The target was myosin heavy chain from Nostocaceae, possibly a single domain of it: MTFTLDNRSQNKESSLTQALRQIQQLNSKIAVLEQQHQDYVQKQQNLITAIAEICISPIQEVQALRILIYRGEAACRQYLRSVLMKQNQATKMSAEQMEKPTLTKGAKNQSSLQNSKK

The starting nanobody, numbered sequentially along its chain: DVQLVESGGGLVHPGGSLRLSCAASGRTFGIAGMGWFRQAPGKDREFVAAIKRFTGITYYADSVQGRFTISRDNDKNSVYLQMNSLKPEDTAVYYCAAKRSGNLNFGPEDFDYWGRGTQVTVSS

Predicted complex (target, then binder):
């Protein structure tokens, strides 16, 4: 793009300079949106992991997933709180009665991320 | 009332791969999780991997993390264990197991149903 000097311009930038600024602004917006998307995916995956940790029956697990899908995260968290209030934590029993298998380092990074997409 | 049938075991060289399969039949609606254990000669049965049935969240022993992948197909009531980068230390009989409780206790006593096992041998 050829830049031509214009007497009527009083701070007008070259067309190339304007285009480069627009590209930088768009790149910044893309980076923000990508980070927001990654944060949303991580938040959703953390909730799926909480469902797996809290729900001790297949009925509870399915119900929590249905509430998440059809009523959203807040309703799902409320359901999970009600499940916890009605029962002793499964971790209390496991800590006293057996050695747990060692969970993978970053289990959320390998198992929860991969499985929450199913 | 639940039967588990393993397949896919065999002999493989170090660094090789195998995929184990386990099909569940019978009254499977009450199964909350499935997994794999292994037992080398003269050793106790040890946990390898498990998967929660509906969320699909997976759990691994440290010794197999990054090399093994458990997955499921709920339509076929099946689970799979993809074993990559196999080592001689992975030589064992591999057992499929299923549990009615969805808790995260993965000792042998926490699983209610067991397959007959399939031999995996990693040798030069």
């Amino acid at each position: 793009m050829t830049f031509t000097l214009d007497n009527r311009s009083q701070n007008k930038e070259s067309s190339l300079t304007q285009a480069l600024r627009q590209i930088q602004q768009l790149n910044s917006k893309i980076a923000v949106l990508e980070q927001q998307h990654q944060d949303y995916v991580q938040k959703q995956q953390n909730l799926i992991t909480a469902i797996a940790e809290i729900c001790i029956s297949p009925i509870q697990e399915v119900q929590a997933l249905r509430i998440l899908i059809y009523r959203g995260e807040a309703a799902c968290r409320q359901y999970l709180r009600s499940v916890l209030m009605k029962q002793n934590q499964a971790t209390k029993m496991s800590a006293e009665q057996m050695e747990k298998p060692t969970l993978t380092k970053g289990a959320k990074n390998q198992s929860s991320l991969q499985n929450s997409k199913k | 009332d639940v039967q588990l049938v393993e397949s896919g075991g065999g002999l493989v060289h170090p660094g090789g791969s195998l995929r184990l399969s386990c099909a569940a039949s019978g009254r499977t609606f009450g199964i909350a999780g499935m997994g794999w254990f292994r037992q080398a000669p003269g050793k106790d049965r040890e946990f390898v991997a498990a998967i929660k049935r509906f969320t699909g969240i997976t759990y691994y022993a440290d010794s197999v993390q990054g090399r093994f992948t458990i997955s499921r197909d709920n339509d076929k009531n099946s689970v799979y264990l993809q074993m990559n980068s196999l080592k001689p230390e992975d030589t064992a009989v591999y057992y499929c197991a299923a549990k009615r409780s969805g808790n995260l206790n993965f000792g042998p006593e926490d699983f209610d149903y067991w397959g007959r096992g399939t031999q995996v041998t990693v040798s030069s």

Every structure and effect you will meet here came from computer prediction, not from measurement.

## Trial 1

Note: T55E+L104I was expected to weaken the complex greatly. In CDR2, the binder's Thr55 had nestled among target Ile48, Ile51, Ala52 and Leu65 while hydrogen-bonding to Glu61. A glutamate there would face both greasy neighbours and a like charge, which may explain why no reliable pose emerged. But the binder's Leu104, which had rested against target Glu53, changed too, so we cannot divide the blame.

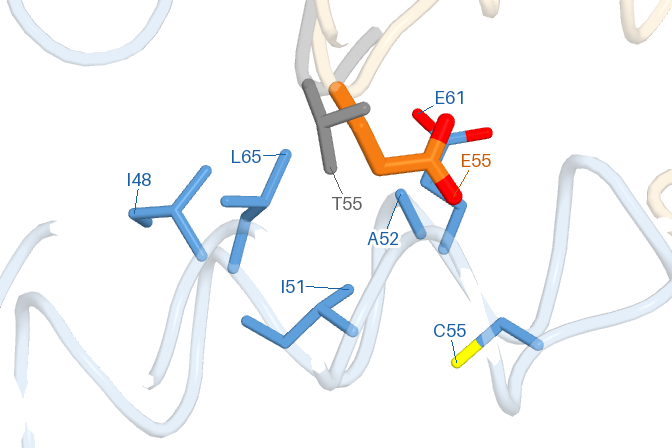
T55E on the earlier pose near target Ile48, Glu61 and Leu65, with the old side chain gray, the new one orange and target residues blue. Each close-up shows one of several predicted models, with close polar atoms joined by dashes; the discussion ignores those that don't recur across predictions.

## Trial 2

T58Q+N105P sharply weakened predicted binding. The binder's Thr58 had only grazed target Asn115, and its Asn105 had no lasting partner, yet the variant found no dependable placement. Proline might have constrained CDR3, though the contacts do not explain the loss.

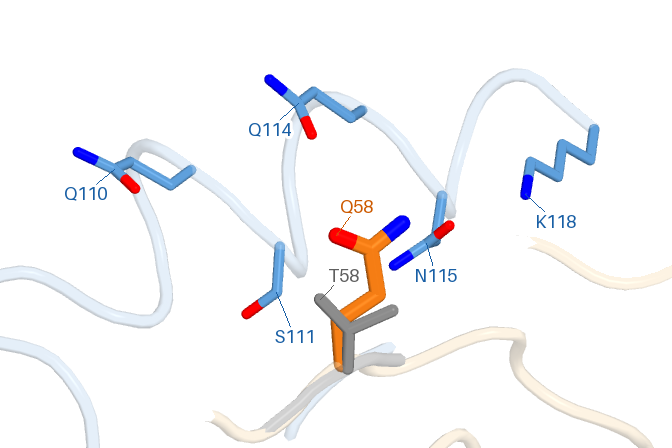
T58Q laid onto the earlier pose, near target Gln110 and Asn115.

## Trial 3

The T55H+G107W variant was modelled to engage the target far less strongly than the parent sequence did. Its position on the target became uncertain. A histidine ring was probably too bulky for the binder's Thr55 site between target Ile48 and Glu61. Binder Gly107 had made no stable contact, but tryptophan could have disturbed its loop.

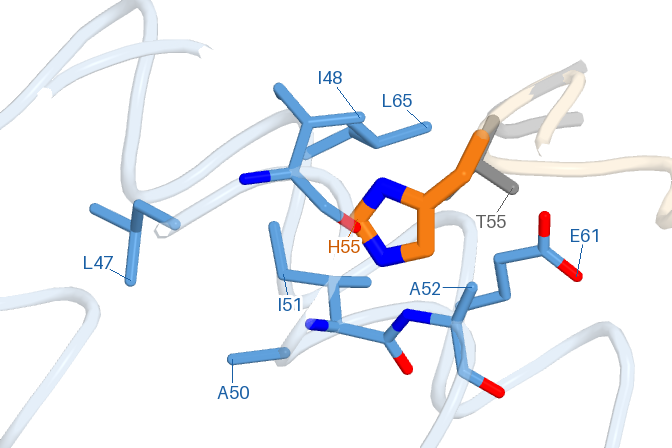
T55H laid onto the earlier pose, among target Ile48, Ile51, Glu61 and Leu65.

## Trial 4

Note: I31M+D110F was expected to leave the complex much weaker. The binder's Ile31, in CDR1, had just brushed target Pro58, and its Asp110, in CDR3, had no regular contact. No convincing pose remained, for reasons the contacts do not reveal.

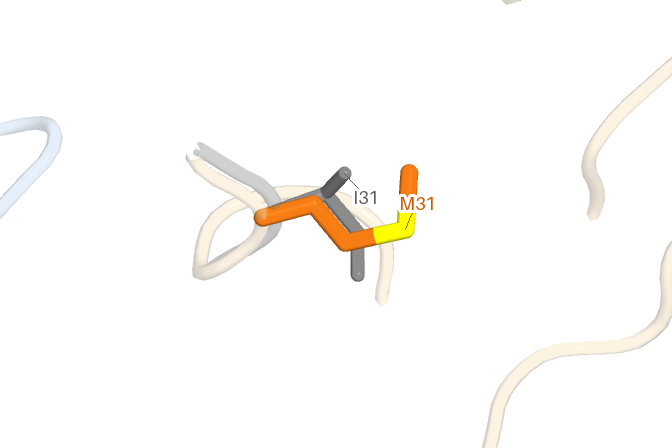
I31M laid onto the earlier pose, with no target residue close enough to draw.

## Trial 5

G102S+G107D weakened predicted binding, and left the pose in doubt. The binder's Gly102 had formed a backbone-to-backbone hydrogen bond with target Ile56. Glycine allows close approaches and unusual backbone angles, so even serine may have interfered. The new aspartate at binder position 107, previously without a steady partner, could also have contributed.

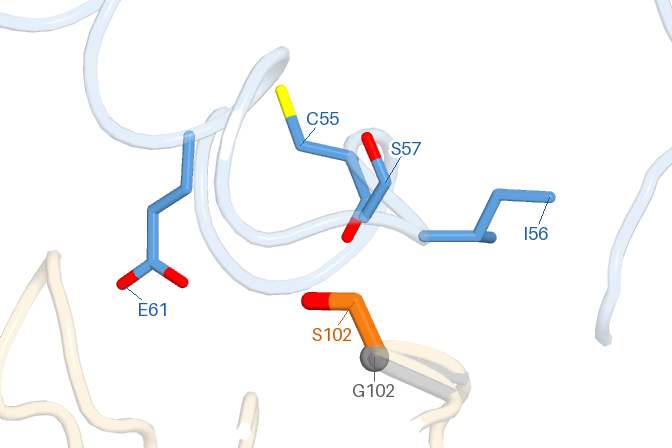
G102S laid onto the earlier pose, beside target Cys55, Ile56 and Ser57.

## Trial 6

The F54Y+I57R variant was predicted to engage the target far less strongly than the parent sequence, and it had no trustworthy pose. The binder's Phe54 had lain against target Pro58, Glu61 and Val62, and its Ile57 against Ile48, Thr49 and Ala52. Adding a hydroxyl to one and a long, charged side chain in place of the other plausibly spoiled these largely nonpolar contacts.

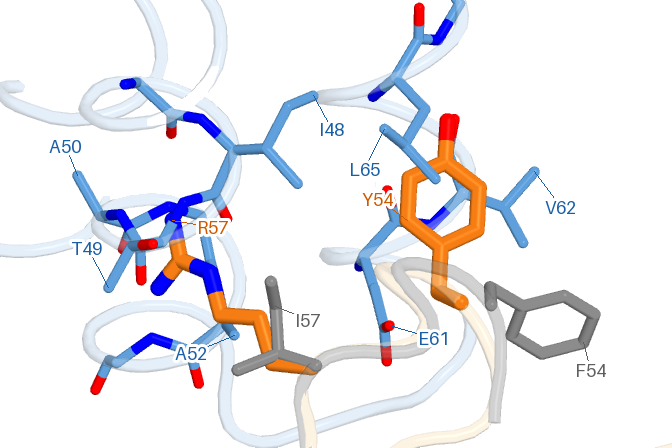
F54Y and I57R laid onto the earlier pose, near target Ile48, Ala52, Glu61 and Val62.

## Trial 7

Note: I57V+Y59W was expected to strengthen the complex. The pose shifted, and the binder's Val57 kept target Ile48 and Ala52 while giving up Thr49. Binder Trp59 only skimmed target Ala52, as the tyrosine had. Perhaps the shorter, still branched valine let the loop settle better, but neither mutation was tested alone. Both went into the parent sequence.

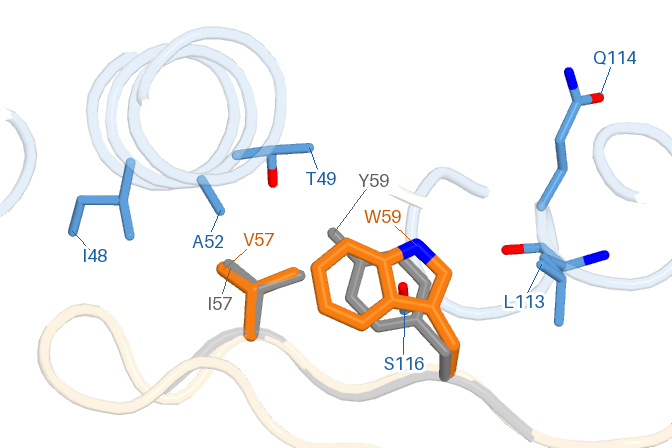
I57V and Y59W, with the old binder laid onto the new pose, near target Ile48, Ala52 and Ser116.

## Trial 8

V57L+F106M greatly weakened predicted binding, leaving no credible pose. Leucine is hydrophobic like the binder's Val57, but it branches farther from the backbone, so shape may have mattered against target Ile48 and Ala52. Binder Phe106 had no consistent target contact, though it might have supported CDR3.

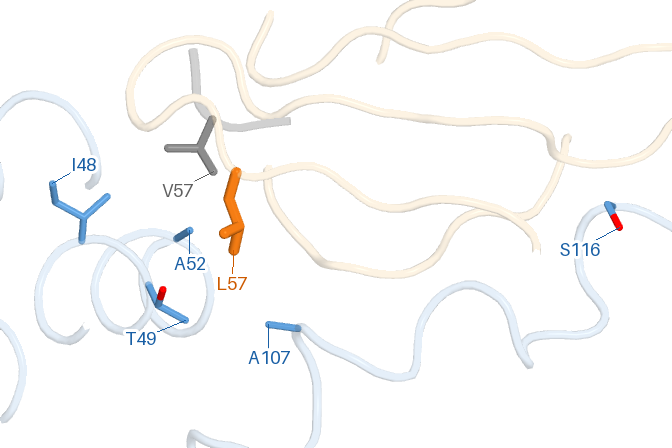
V57L beside target Ile48, Thr49 and Ala52.

## Trial 9

The F54I+T55V variant was computed to engage the target much less strongly than the parent sequence. It could not be placed with confidence. At binder position 55, valine kept threonine's shape but lacked the hydroxyl that had bonded to target Glu61. At position 54, isoleucine removed the flat ring lying on target Pro58 and Val62. Either loss could have been costly.

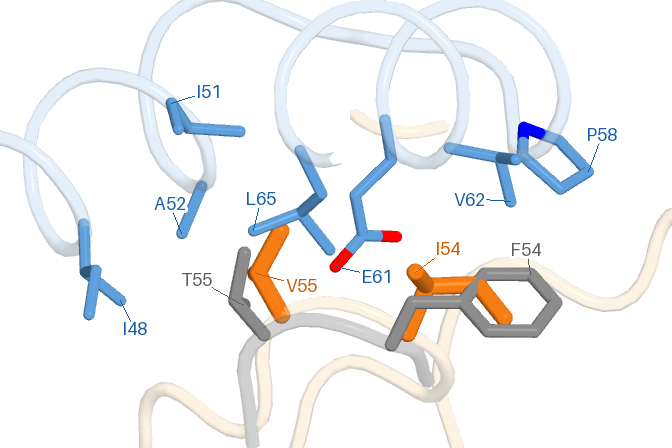
T55V and F54I laid onto the earlier pose, near target Pro58, Glu61, Val62 and Leu65.

## Trial 10

Note: R53D+G107Q was expected to weaken the complex severely. The binder's Arg53 had lightly touched target Glu61, so aspartate may have turned a mild attraction into repulsion. Binder Gly107, still without a steady contact, also lost its flexibility, and no reliable pose survived.

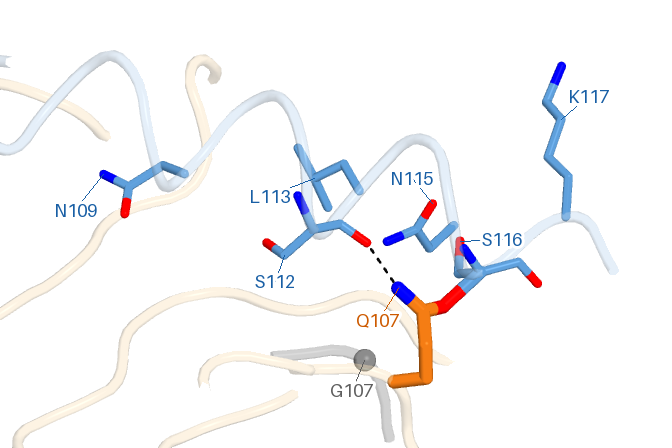
G107Q near target Ser112, Leu113 and Ser116.

## Trial 11

G30D+T58S strengthened predicted binding. The binder's Ser58 made a backbone-to-backbone hydrogen bond with target Gln110, where Thr58 in the parent sequence had held no steady contact. Since that bond used no side-chain atoms, serine's help, if any, was probably indirect. Binder Asp30 grazed target Pro58 just as glycine had. We cannot separate their effects, and both were carried forward.

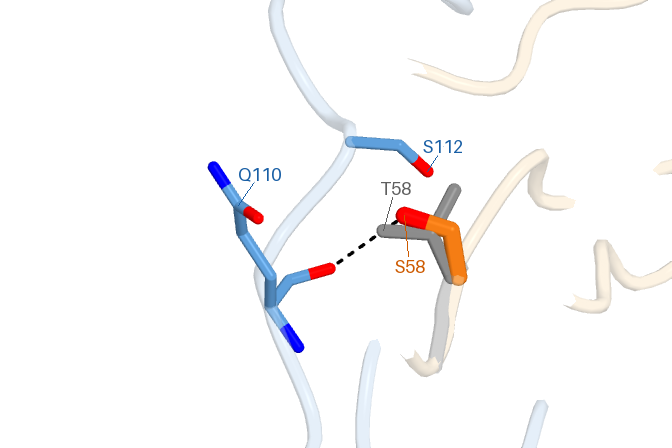
T58S, with the old binder laid onto the new pose, near target Gln110 and Ser112.

## Trial 12

The R53H+N103I variant was predicted to engage the target far less strongly than the parent sequence. The binder's His53 and Ile103 kept their predecessors' faint contacts with target Glu61 and Ile56, respectively. However, the pose moved: binder Ser101 came to rest on target Ser57, while binder Leu104 left target Glu53. That exchange, or the loss of arginine's charge near target Glu61, may have been responsible.

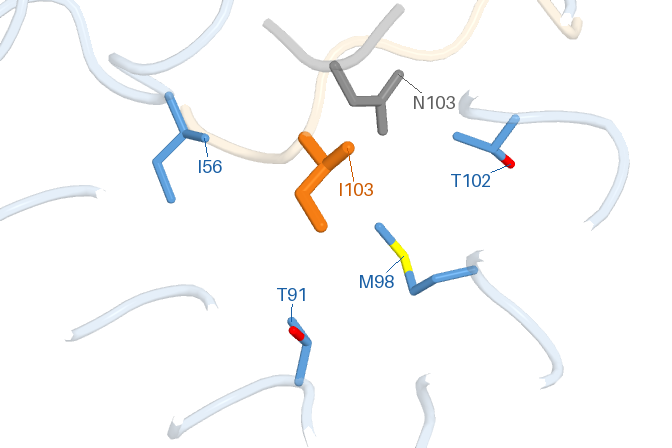
N103I near target Ile56, Met98 and Thr102.

## Trial 13

Note: I31Y+N105H was expected to leave the complex essentially unchanged. The binder's Tyr31 brushed target Pro58 as isoleucine had, and its His105 picked up only a glancing contact with target Thr102. These peripheral sites apparently had room for rings but gained little from them. The parent sequence stayed as it was.

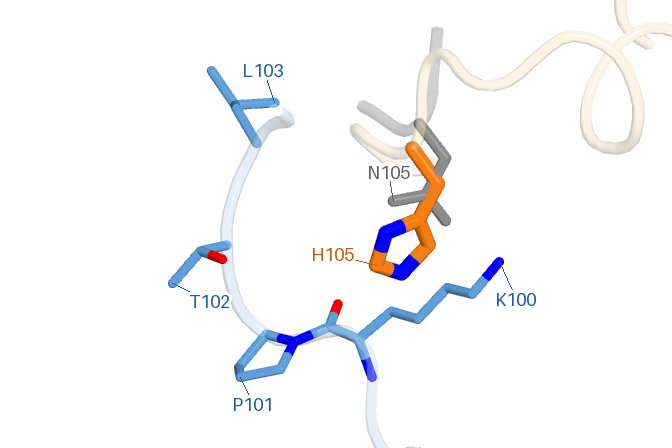
N105H near target Pro101, Thr102 and Leu103.

## Trial 14

F54M+V57Q markedly weakened predicted binding, and the pose became unreliable. At binder position 54, a flexible methionine replaced the ring on target Pro58 and Val62. At position 57, a polar amide replaced the valine on target Ile48 and Ala52. Both changes probably fitted these nonpolar surfaces less well.

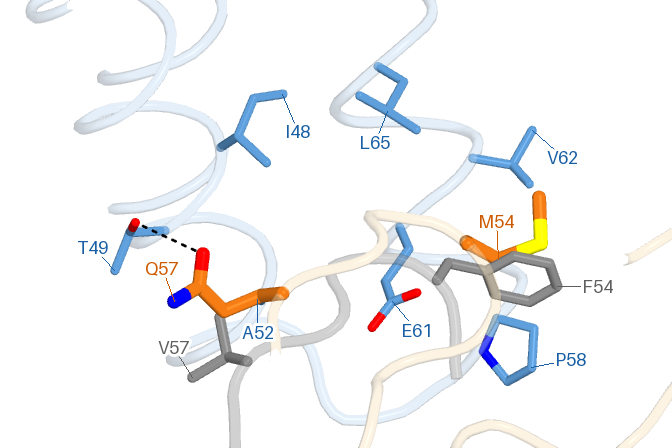
F54M and V57Q near target Ile48, Ala52, Pro58 and Val62.

## Trial 15

The V57S+S58T variant was modelled to engage the target far less strongly than the parent sequence. With no firm pose, we could not follow the backbone bond from binder position 58 to target Gln110. Threonine had been tolerated there earlier, so suspicion fell mainly on binder Ser57, small and polar where valine had covered target Ile48 and Ala52.

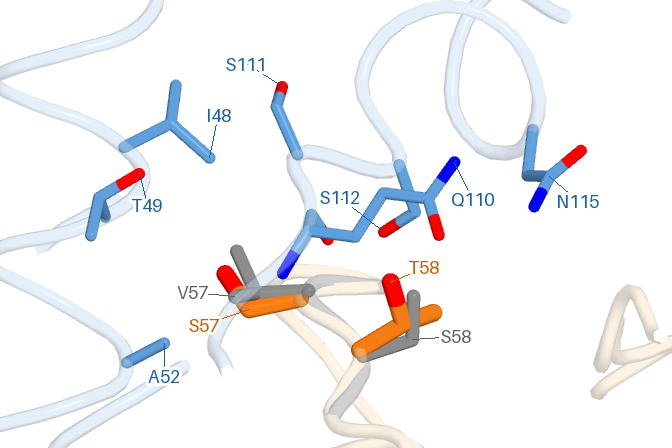
V57S and S58T laid onto the earlier pose, near target Ile48, Ala52 and Gln110.

## Trial 16

Note: A32T+T55V was expected to weaken the complex greatly. Again the binder lost the Thr55 hydroxyl that bonded to target Glu61, this time with its Phe54 intact, and again no secure pose emerged. That strengthened the case for the hydroxyl, although enlarging binder Ala32, just within reach of target Ile56, Pro58 and Glu61, could have caused crowding.

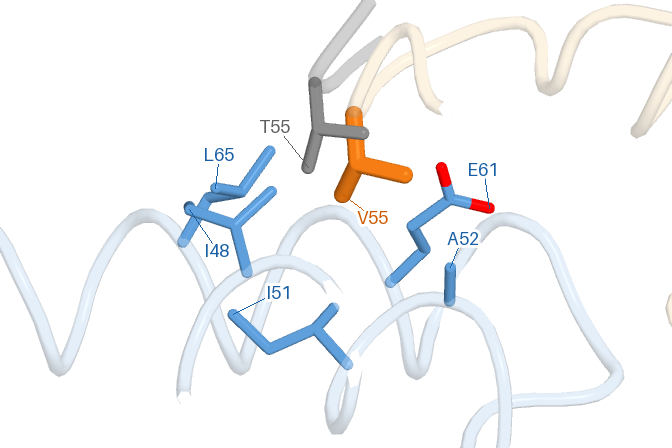
T55V among target Ile48, Ile51, Glu61 and Leu65.

## Trial 17

G56F+S101N strengthened predicted binding. The binder's Gly56 had grazed target Glu61 and Ser112, whereas Phe56 had no persistent contact. Binder Asn101 skimmed target Ile56 as serine had. The pose shifted, but the contacts at these positions do not explain the gain. Both mutations joined the parent sequence.

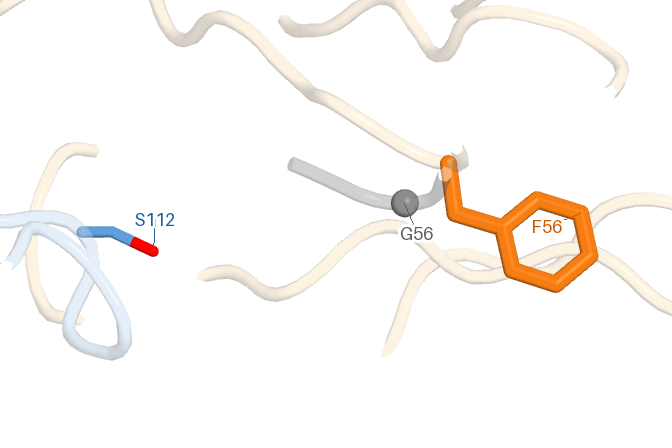
G56F near target Ser112.

## Trial 18

The F54N+V57Y variant was predicted to engage the target far less strongly than the parent sequence, with no dependable pose. Asparagine at binder position 54 offered little nonpolar surface to target Pro58 and Val62, and tyrosine at 57 was probably too large against target Ile48 and Ala52.

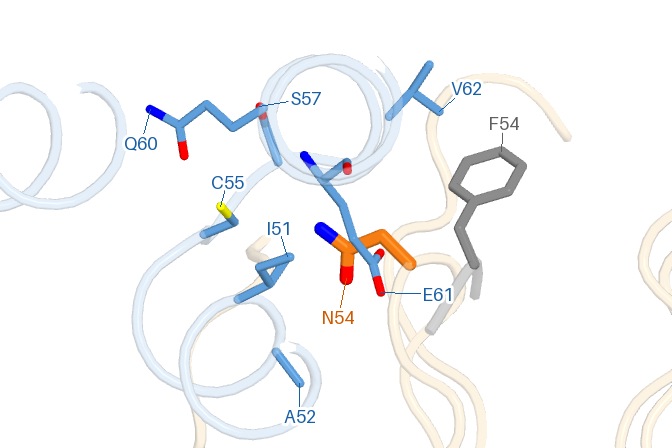
F54N laid onto the earlier pose, near target Ser57, Glu61 and Val62.

## What the predictions favored

The best design overall carried G30D+G56F+I57V+T58S+Y59W+S101N: DVQLVESGGGLVHPGGSLRLSCAASGRTFDIAGMGWFRQAPGKDREFVAAIKRFTFVSWYADSVQGRFTISRDNDKNSVYLQMNSLKPEDTAVYYCAAKRNGNLNFGPEDFDYWGRGTQVTVSS

It was predicted to bind far better than the start, with moderate confidence in its interface.

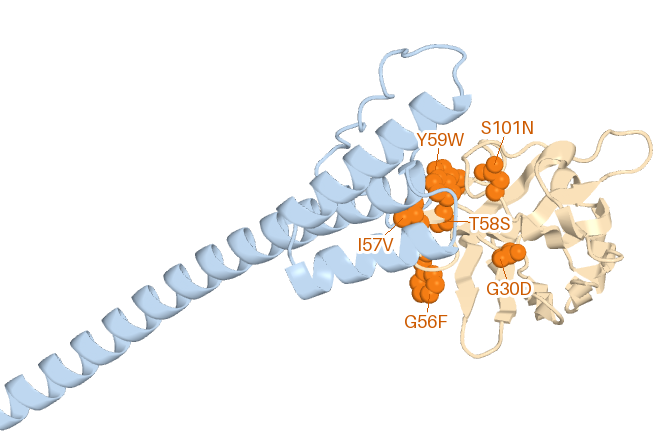
The final complex, with the target pale blue, the binder pale orange and the side chains changed from the start as orange spheres.

So what did this target want? The predictions favored a CDR2 fitted closely to its helical residues from Ile48 to Leu65. On the binder, that meant the Phe54 ring on target Pro58 and Val62, Thr55 combining compact packing with a hydroxyl for target Glu61, and a small, beta-branched hydrophobe such as Val57 on target Ile48 and Ala52. The backbones of binder Phe54 and Thr55 also bonded to target Glu61, and binder Lys52, never varied, bonded to the backbone of target Ala52 and Cys55.

From CDR3, the models retained Gly102 bonded to the backbone of target Ile56, and Leu104 against target Glu53. The gains came from paired changes mostly around this core. In the final model, binder Trp59 rested on target Ser116, while the bond from binder Ser58 to target Gln110 was no longer among the main contacts.

Remember that every mutation came with a partner, so single-position lessons are inferences. With that caution, the predictions favored keeping the binder's Arg53, Phe54, Thr55, Gly102 and Gly107, and avoiding negative charge beside target Glu61, as well as polar, bulky or differently branched side chains at binder position 57.